# Nanobody design review: DUF771 domain-containing protein

Target, a DUF771 domain-containing protein: MALVWGLEEFAKETGLEKSFARDCILNNPRFVDQLDITKGGFVVYADGKGKQWYIEPERMQEFVKENWIEIFRMKVKR

Starting nanobody (numbered sequentially, not by an antibody scheme): DVQLVESGGGLVQAGGSLRLSCAASGFTISNYLMYWGRQAPGKGREWVSGITGKSGVTAYASSVKGRFTISRDNAKNTLYLQMNNLKPEDTALYYCARAGGPYPEDDYWGQGTQVTVSS

This is the structural model for those sequences.
């Protein structure tokens, strides 16, 4: 496992589509304050101008495990 | 074409065990987030357990944690749910799914396998 994940590696390792991982997890307003390293998290957010995603793999795996229901909350609504 | 076919359901006494299988075709299960859900008669759909793709992180609903174990055999392209210490409230149609997008209609679903637990 890589020491640091980009968005592509995060999507690949979890088995999620890249857009879902980006839009519904990383950029989800519910999670940004927990994830953003500038707010005490463990994710360096990309800015679309050369700054790349840096995601700590072990912390993200734990986040997905602990927040599974919240991440997929829309799947239980019709 | 993506296809998911569940099997292994049946009638079992409370306290018993069953192992559900989900045979996948049209894709490699170790590349995708997979999960089990269930639906009891007259109730909404309930998420049961999931496993991430290559990283293999597992998660469980609180109602089944400690009793159910999700696993897979990548060589057989098959997802499993080992269900121990079954209770009448576990009675449901169990289905496997491959996560797609944010909504249920974005996912690929099997037809399900019935589990009935008698007291």
């Amino acid at each position: 496992m890589a020491l640091v994940w980009g968005l592509e590696e995060f999507a690949k390792e979890t088995g999620l589509e890249k857009s879902f991982a980006r839009d519904c997890i990383l950029n989800n307003p519910r999670f940004v304050d927990q994830l953003d390293i500038t707010k005490g998290g463990f994710v360096v957010y990309a800015d679309g101008k050369g700054k790349q995603w840096y995601i700590e793999p072990e912390r993200m795996q734990e986040f997905v495990k602990e927040n599974w229901i919240e991440i997929f909350r829309m799947k239980v609504k019709r | 074409d993506v296809q998911l076919v569940e099997s292994g359901g049946g009638l079992v006494q409370a306290g018993g065990s069953l192992r559900l299988s989900c045979a996948a075709s049209g894709f490699t299960i170790s590349n995708y987030l997979m999960y089990w859900g269930r639906q009891a008669p007259g109730k909404g759909r309930e998420w049961v357990s999931g496993i991430t793709g290559k990283s293999g992180v597992t998660a469980y609903a609180s109602s089944v944690k400690g009793r159910f174990t999700i696993s897979r055999d990548n060589a057989k392209n098959t997802l499993y749910l080992q269900m121990n210490n079954l209770k009448p409230e576990d009675t449901a149609l169990y289905y496997c799914a491959r996560a797609g997008g944010p909504y249920p209609e974005d996912d690929y679903w099997g037809q399900g396998t019935q589990v009935t637990v008698s007291s």

Every structure and binding effect described here was computed, not measured.

## 1. S55V+D107S

Binder S55, in CDR2, hydrogen-bonded to the backbone of target E13 and lay against E13 and Q61. Binder D107, in CDR3, formed a salt bridge with target K75. I read S55V+D107S as a large predicted loss for binding, so the starting sequence remained the working design. No reliable complex emerged. Valine lacks serine's hydroxyl and serine lacks aspartate's charge, so either lost interaction could have mattered.

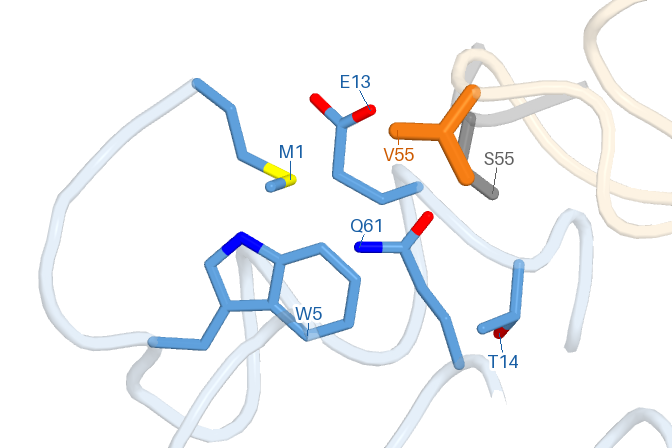
Binder S55V near target E13, T14 and Q61, with the old side chain gray, the new one orange and target residues blue. Dashes in these pictures mark polar contacts in a single prediction; the text follows the consensus of the predictions, so the two can differ.

## 2. K54Y+S55T

In CDR2, K54 touched target K12 and E13, and both it and S55 hydrogen-bonded to the E13 backbone. In this variant, predicted binding diminished sharply. The binder found no dependable placement. A bulky ring or a branched threonine may have disturbed the close backbone pairing.

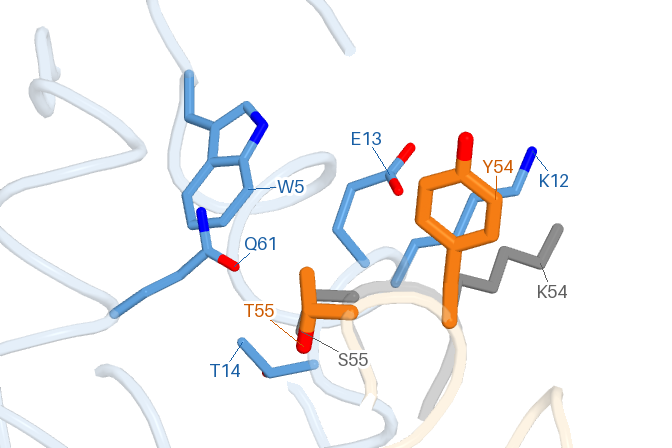
Binder K54Y+S55T beside target K12, E13, T14 and Q61.

## 3. G50L+K54D

CDR2 residue G50 only grazed target W68, while binder K54 rested on target K12 and E13. With G50L+K54D, predicted association was strongly disfavored relative to the working design. No trustworthy structure resulted. Leucine may have crowded target W68, or aspartate may have repelled target E13.

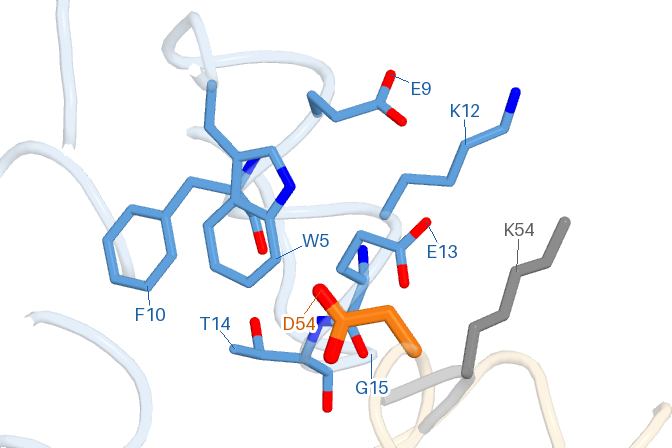
Binder K54D, overlaid on the working design's pose, near target E9, K12 and E13.

## 4. G101A+P104A

In CDR3, G101 made a backbone hydrogen bond to target K75, and P104 leaned on the same lysine. Introducing both alanines greatly decreased predicted affinity. The new contacts were uncertain. Glycine permits unusual backbone angles and proline restricts them, so either replacement could have reshaped the loop.

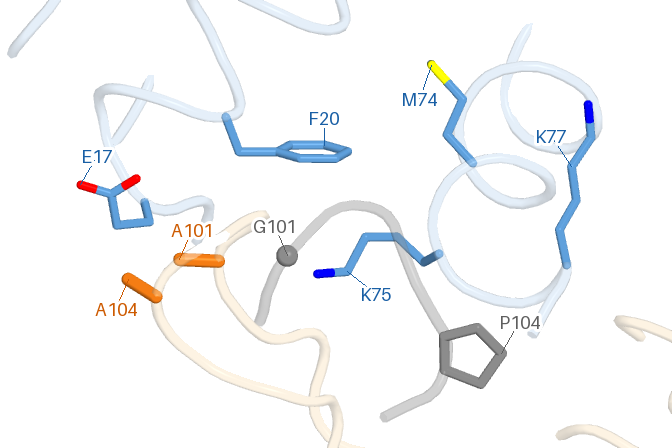
Binder G101A+P104A with target E17, F20, M74 and K75.

## 5. K54Y+Y103V

Binder K54 contacted target K12 and E13, and Y103 in CDR3 lay against target M74. Compared with the working design, the computed outcome was strongly negative for binding. No convincing complex formed. K54Y had now appeared in two poor variants, but never alone, so losing the ring at 103 was also a plausible cause.

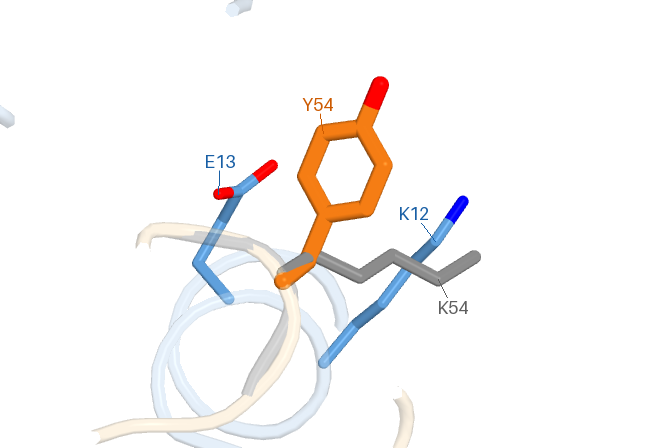
Binder K54Y next to target K12 and E13.

## 6. V57E+G101E

V57 in CDR2 sat against target Q61 and K65, while the binder's G101 backbone bonded to target K75. As I saw it, the pair was a large loss for modelled binding. Although both glutamates replaced residues near lysines, no reliable pose supported new salt bridges. Partly burying their charges may have been costly.

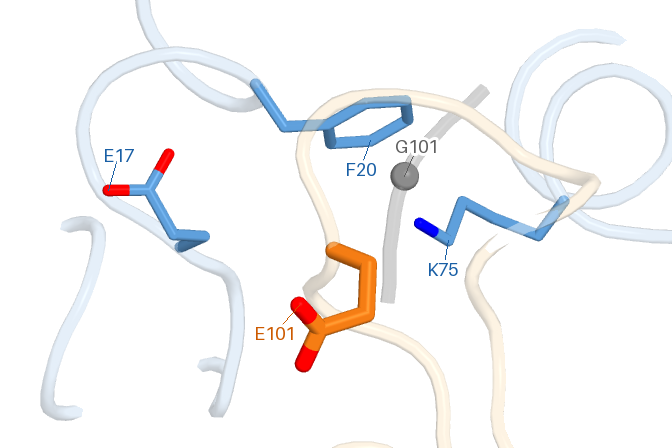
Binder G101E among target E17, F20 and K75.

## 7. G101E

This variant replaced only binder G101, the backbone partner of target K75. Predicted binding was again greatly diminished. The binder could not be placed with confidence, showing that G101E sufficed without V57E. The loop may need glycine's flexibility or small size, and nearby target E17 could also repel an acid.

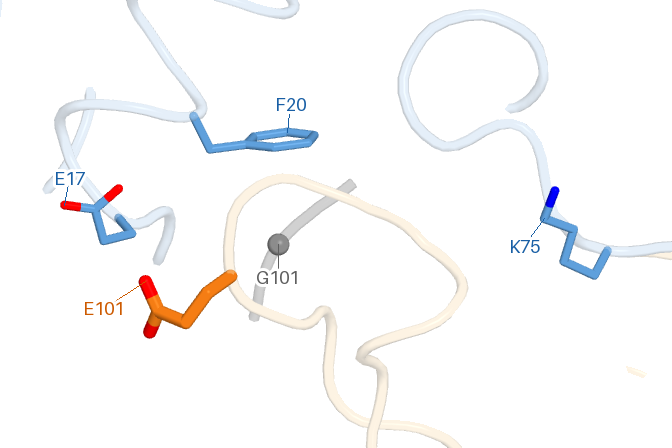
Binder G101E with target E17, F20 and K75.

## 8. P102K

P102 in CDR3 rested on target F20 and C24. For the binder carrying P102K, predicted association was favored, and this variant became the working design. K102 kept the contact with target F20 and added a salt bridge to D23 and a backbone hydrogen bond to V76. Binder A99 also reached target F72, and binder Y103 reached V76. Charge pairing probably helped, as may the backbone NH that proline lacks.

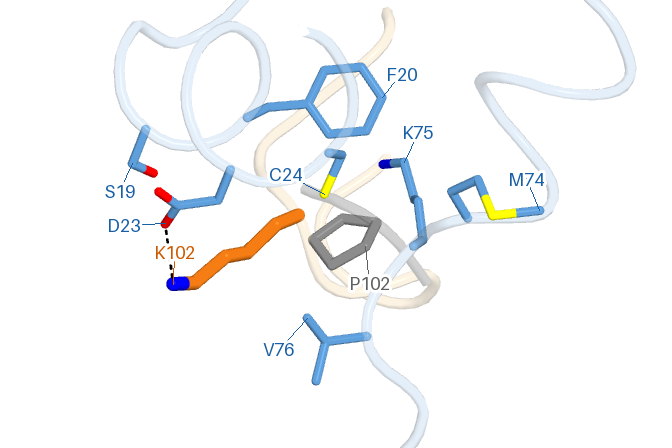
Binder P102K near target F20, D23, C24 and V76.

## 9. K102Y+Y103S

Binder K102 engaged target F20, D23 and V76. Binder Y103 lay on target V76 and R78, its backbone bonding to K75. Introducing K102Y+Y103S sharply decreased predicted affinity. Y102 touched target S19 and F20 and hydrogen-bonded to D23, while S103 merely brushed K75. Binder A99 lost target F72, and binder E105 lost its salt bridge to target R78. The new neutral contacts apparently could not offset these losses.

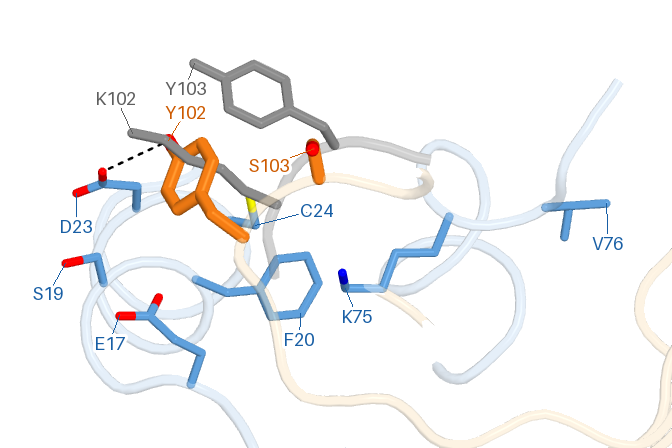
Binder K102Y+Y103S with target S19, F20, D23, K75 and V76.

## 10. K102M

Binder K102, the salt-bridge partner of target D23, was replaced alone. Against the working design, the computed outcome was negative for binding. M102 touched only target C24, while binder A99 lost target F72 and binder Y103 lost its bond to K75. Methionine is similarly long and flexible, which suggested that lysine's charge mattered.

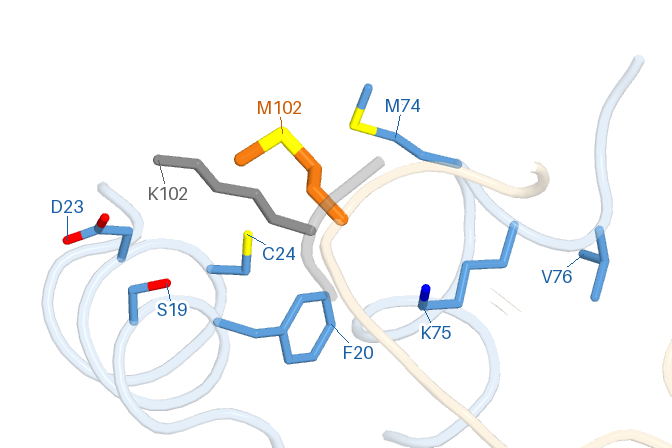
Binder K102M beside target F20, D23, C24 and V76.

## 11. N31S+A99F

N31 in CDR1 skimmed target G15, and A99 in CDR3 touched target F72. I read N31S+A99F as a predicted gain for binding, and both replacements joined P102K in the working design. S31 stayed peripheral, whereas F99 nestled against target L16, F20, F72 and K75. Binder Y35 gained contact with target F72, and binder K102 with S19. Filling this largely hydrophobic patch was the likeliest explanation, although neither replacement was tested alone.

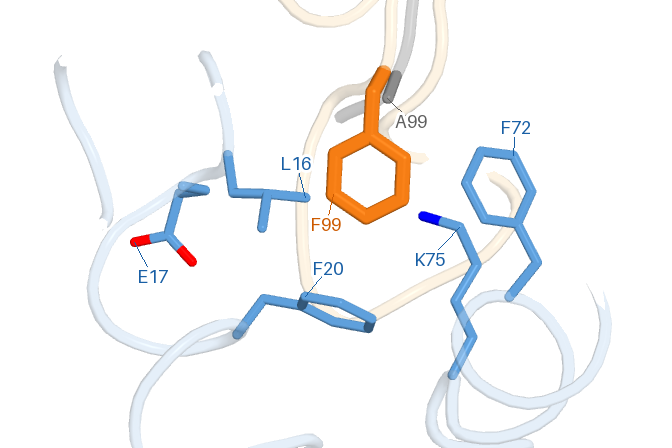
Binder A99F among target L16, F20, F72 and K75.

## 12. F99M+P104M

Binder F99 contacted target L16, F20, F72 and K75, the last shared with binder P104. In the double variant, predicted binding diminished. M99 kept the same partners, and M104 added target F72 and a backbone bond to V76. Binder E105 gained a bond to the target R78 backbone, but binder L33 lost packing against F72, as did K102 against S19 and D23. Rigid rings may have fitted better than flexible methionines, though the contacts did not settle this.

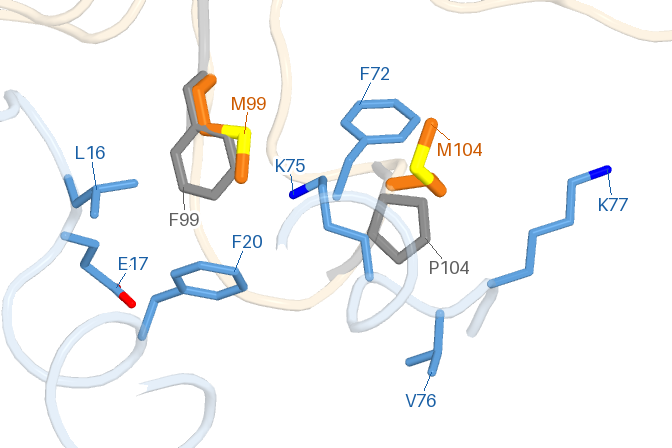
Binder F99M+P104M with target L16, F20, F72, K75 and V76.

## 13. L33T+I51R

L33 in CDR1 lay against target L16, W68 and F72 and paired backbones with G15. I51 in CDR2 hardly reached target W68. With L33T+I51R, modelled association was strongly disfavored relative to the working design. T33 gained a hydrogen bond to the target T14 backbone but lost L16, and R51 stayed marginal. Binder Y35 and K102 also lost packing. A more polar residue at the hydrophobic patch, or arginine unsettling CDR2, could have been responsible.

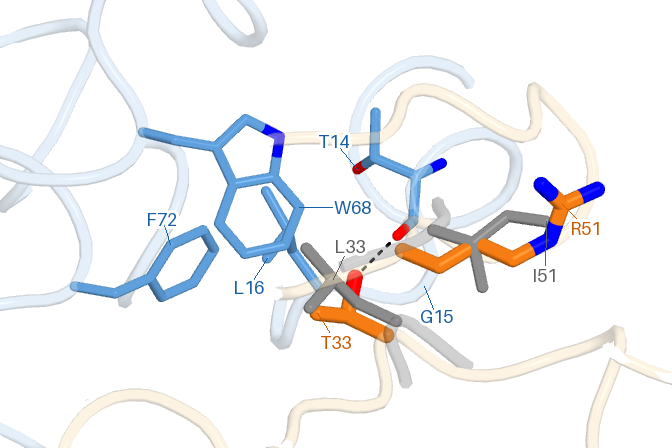
Binder L33T+I51R near target T14, G15, L16, W68 and F72.

## 14. G50Y+Y103I

Binder G50 grazed target W68, and binder Y103 engaged target K75, V76 and R78. Introducing G50Y+Y103I greatly lowered expected affinity. No dependable complex emerged. As with G50L, a large side chain may not have fitted beside target W68, but both variants carried a second replacement.

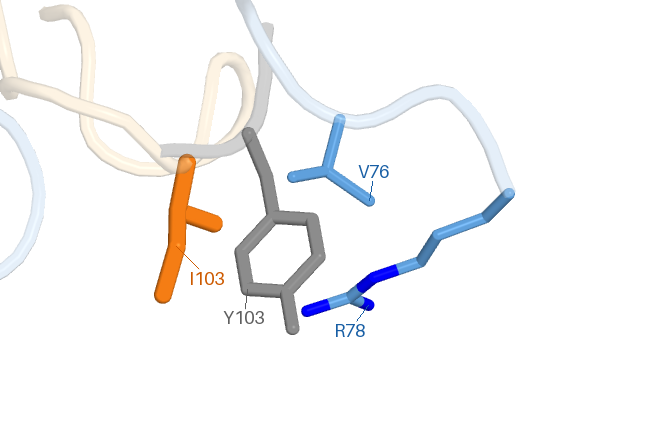
Binder Y103I, overlaid on the working design's pose, beside target V76 and R78.

## 15. Y103E

Binder Y103 rested on target V76 and R78, with its backbone bonded to K75. The computed outcome of Y103E was negative for binding relative to the working design. E103 kept only the backbone bond and formed no salt bridge with target R78, which instead met the like-charged binder R45. Binder Y35 and P104 lost packing, and K102 lost its bond to target V76. The ring probably helped seat the loop.

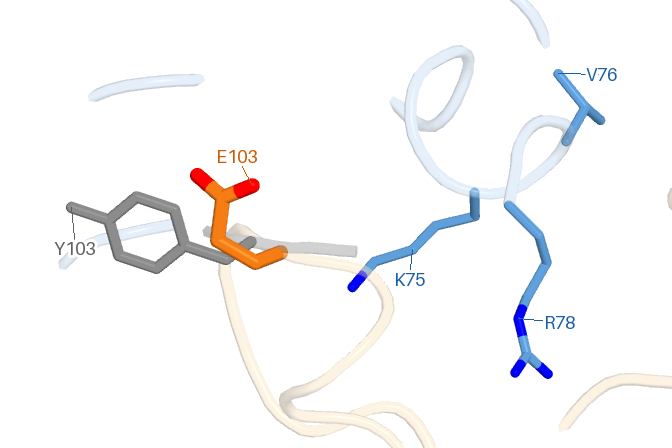
Binder Y103E with target K75, V76 and R78.

## 16. S55R+G101E

Binder S55 hydrogen-bonded to target E13 and touched Q61, while binder G101 bonded to target K75. I judged the pair a large predicted loss for binding. No reliable placement was found. G101E had already been damaging alone, so this revealed little about S55R.

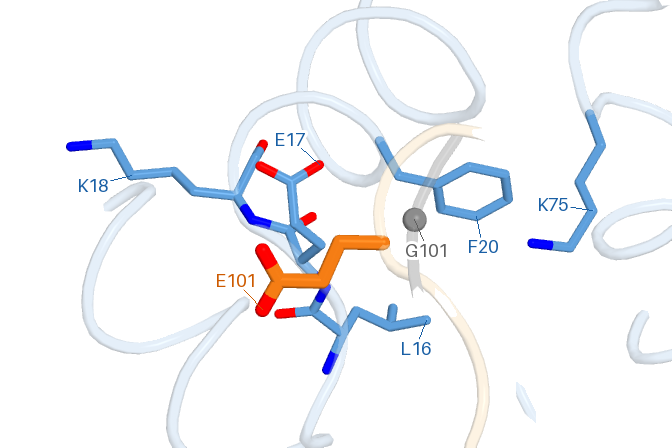
Binder G101E, overlaid on the working design's pose, near target E17, F20 and K75.

## 17. Y103S

Binder Y103, which contacted target K75, V76 and R78, was shortened to serine. In this variant, modelled binding diminished. S103 made no lasting contact with the target. Together with Y103E, this suggested that tyrosine's broad packing surface mattered and that a hydroxyl alone was insufficient.

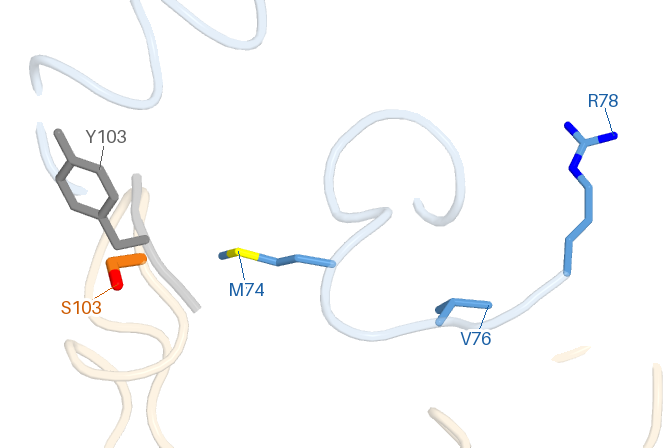
Binder Y103S near target M74, V76 and R78.

## 18. L33I+K54V

Binder L33 engaged target G15, L16, W68 and F72, while binder K54 touched target E13 and paired with its backbone. For L33I+K54V, predicted association was strongly disfavored relative to the working design. Both positions kept their contacts and I33 added target T14, although binder Y35 lost F72. These small changes did not explain so large a drop. Branching close to the backbone may have strained either loop.

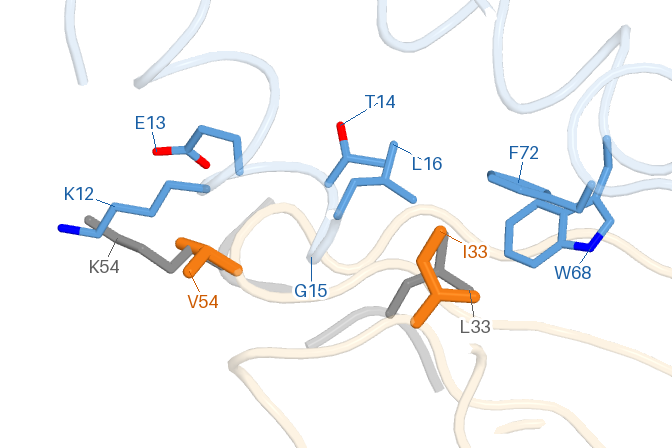
Binder L33I+K54V with target E13, T14, L16, W68 and F72.

## The resulting design and the target's preferences

The best design carried N31S+A99F+P102K and was predicted to bind far better than the starting nanobody.

Final sequence: DVQLVESGGGLVQAGGSLRLSCAASGFTISSYLMYWGRQAPGKGREWVSGITGKSGVTAYASSVKGRFTISRDNAKNTLYLQMNNLKPEDTALYYCARFGGKYPEDDYWGQGTQVTVSS

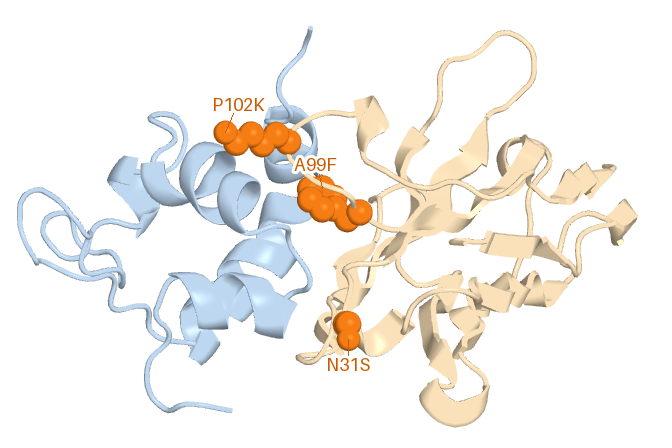
The whole final complex, with the target pale blue, the binder pale orange and side chains that differ from the start as orange spheres.

The predictions favored a binder that covered the target's hydrophobic L16, F20, W68, I69 and F72 with L33, Y35, W47 and F99. In CDR3, they favored glycine at 101, a positive lysine at 102 facing target D23, and tyrosine at 103 against target V76 and R78. The best design also kept P104 and the acidic D107 against target K75, and E105 against target R78. In CDR2, G53, K54 and S55 paired backbones with target T14 and E13, with the small serine adding a side-chain hydrogen bond.

Single replacements argued against glutamate at 101, neutral methionine at 102, and glutamate or serine at 103. The predictions also disfavored variants with bulk at 50, branching near the backbone at 33, 54 or 55, or methionines at 99 and 104, although that evidence came only from paired replacements.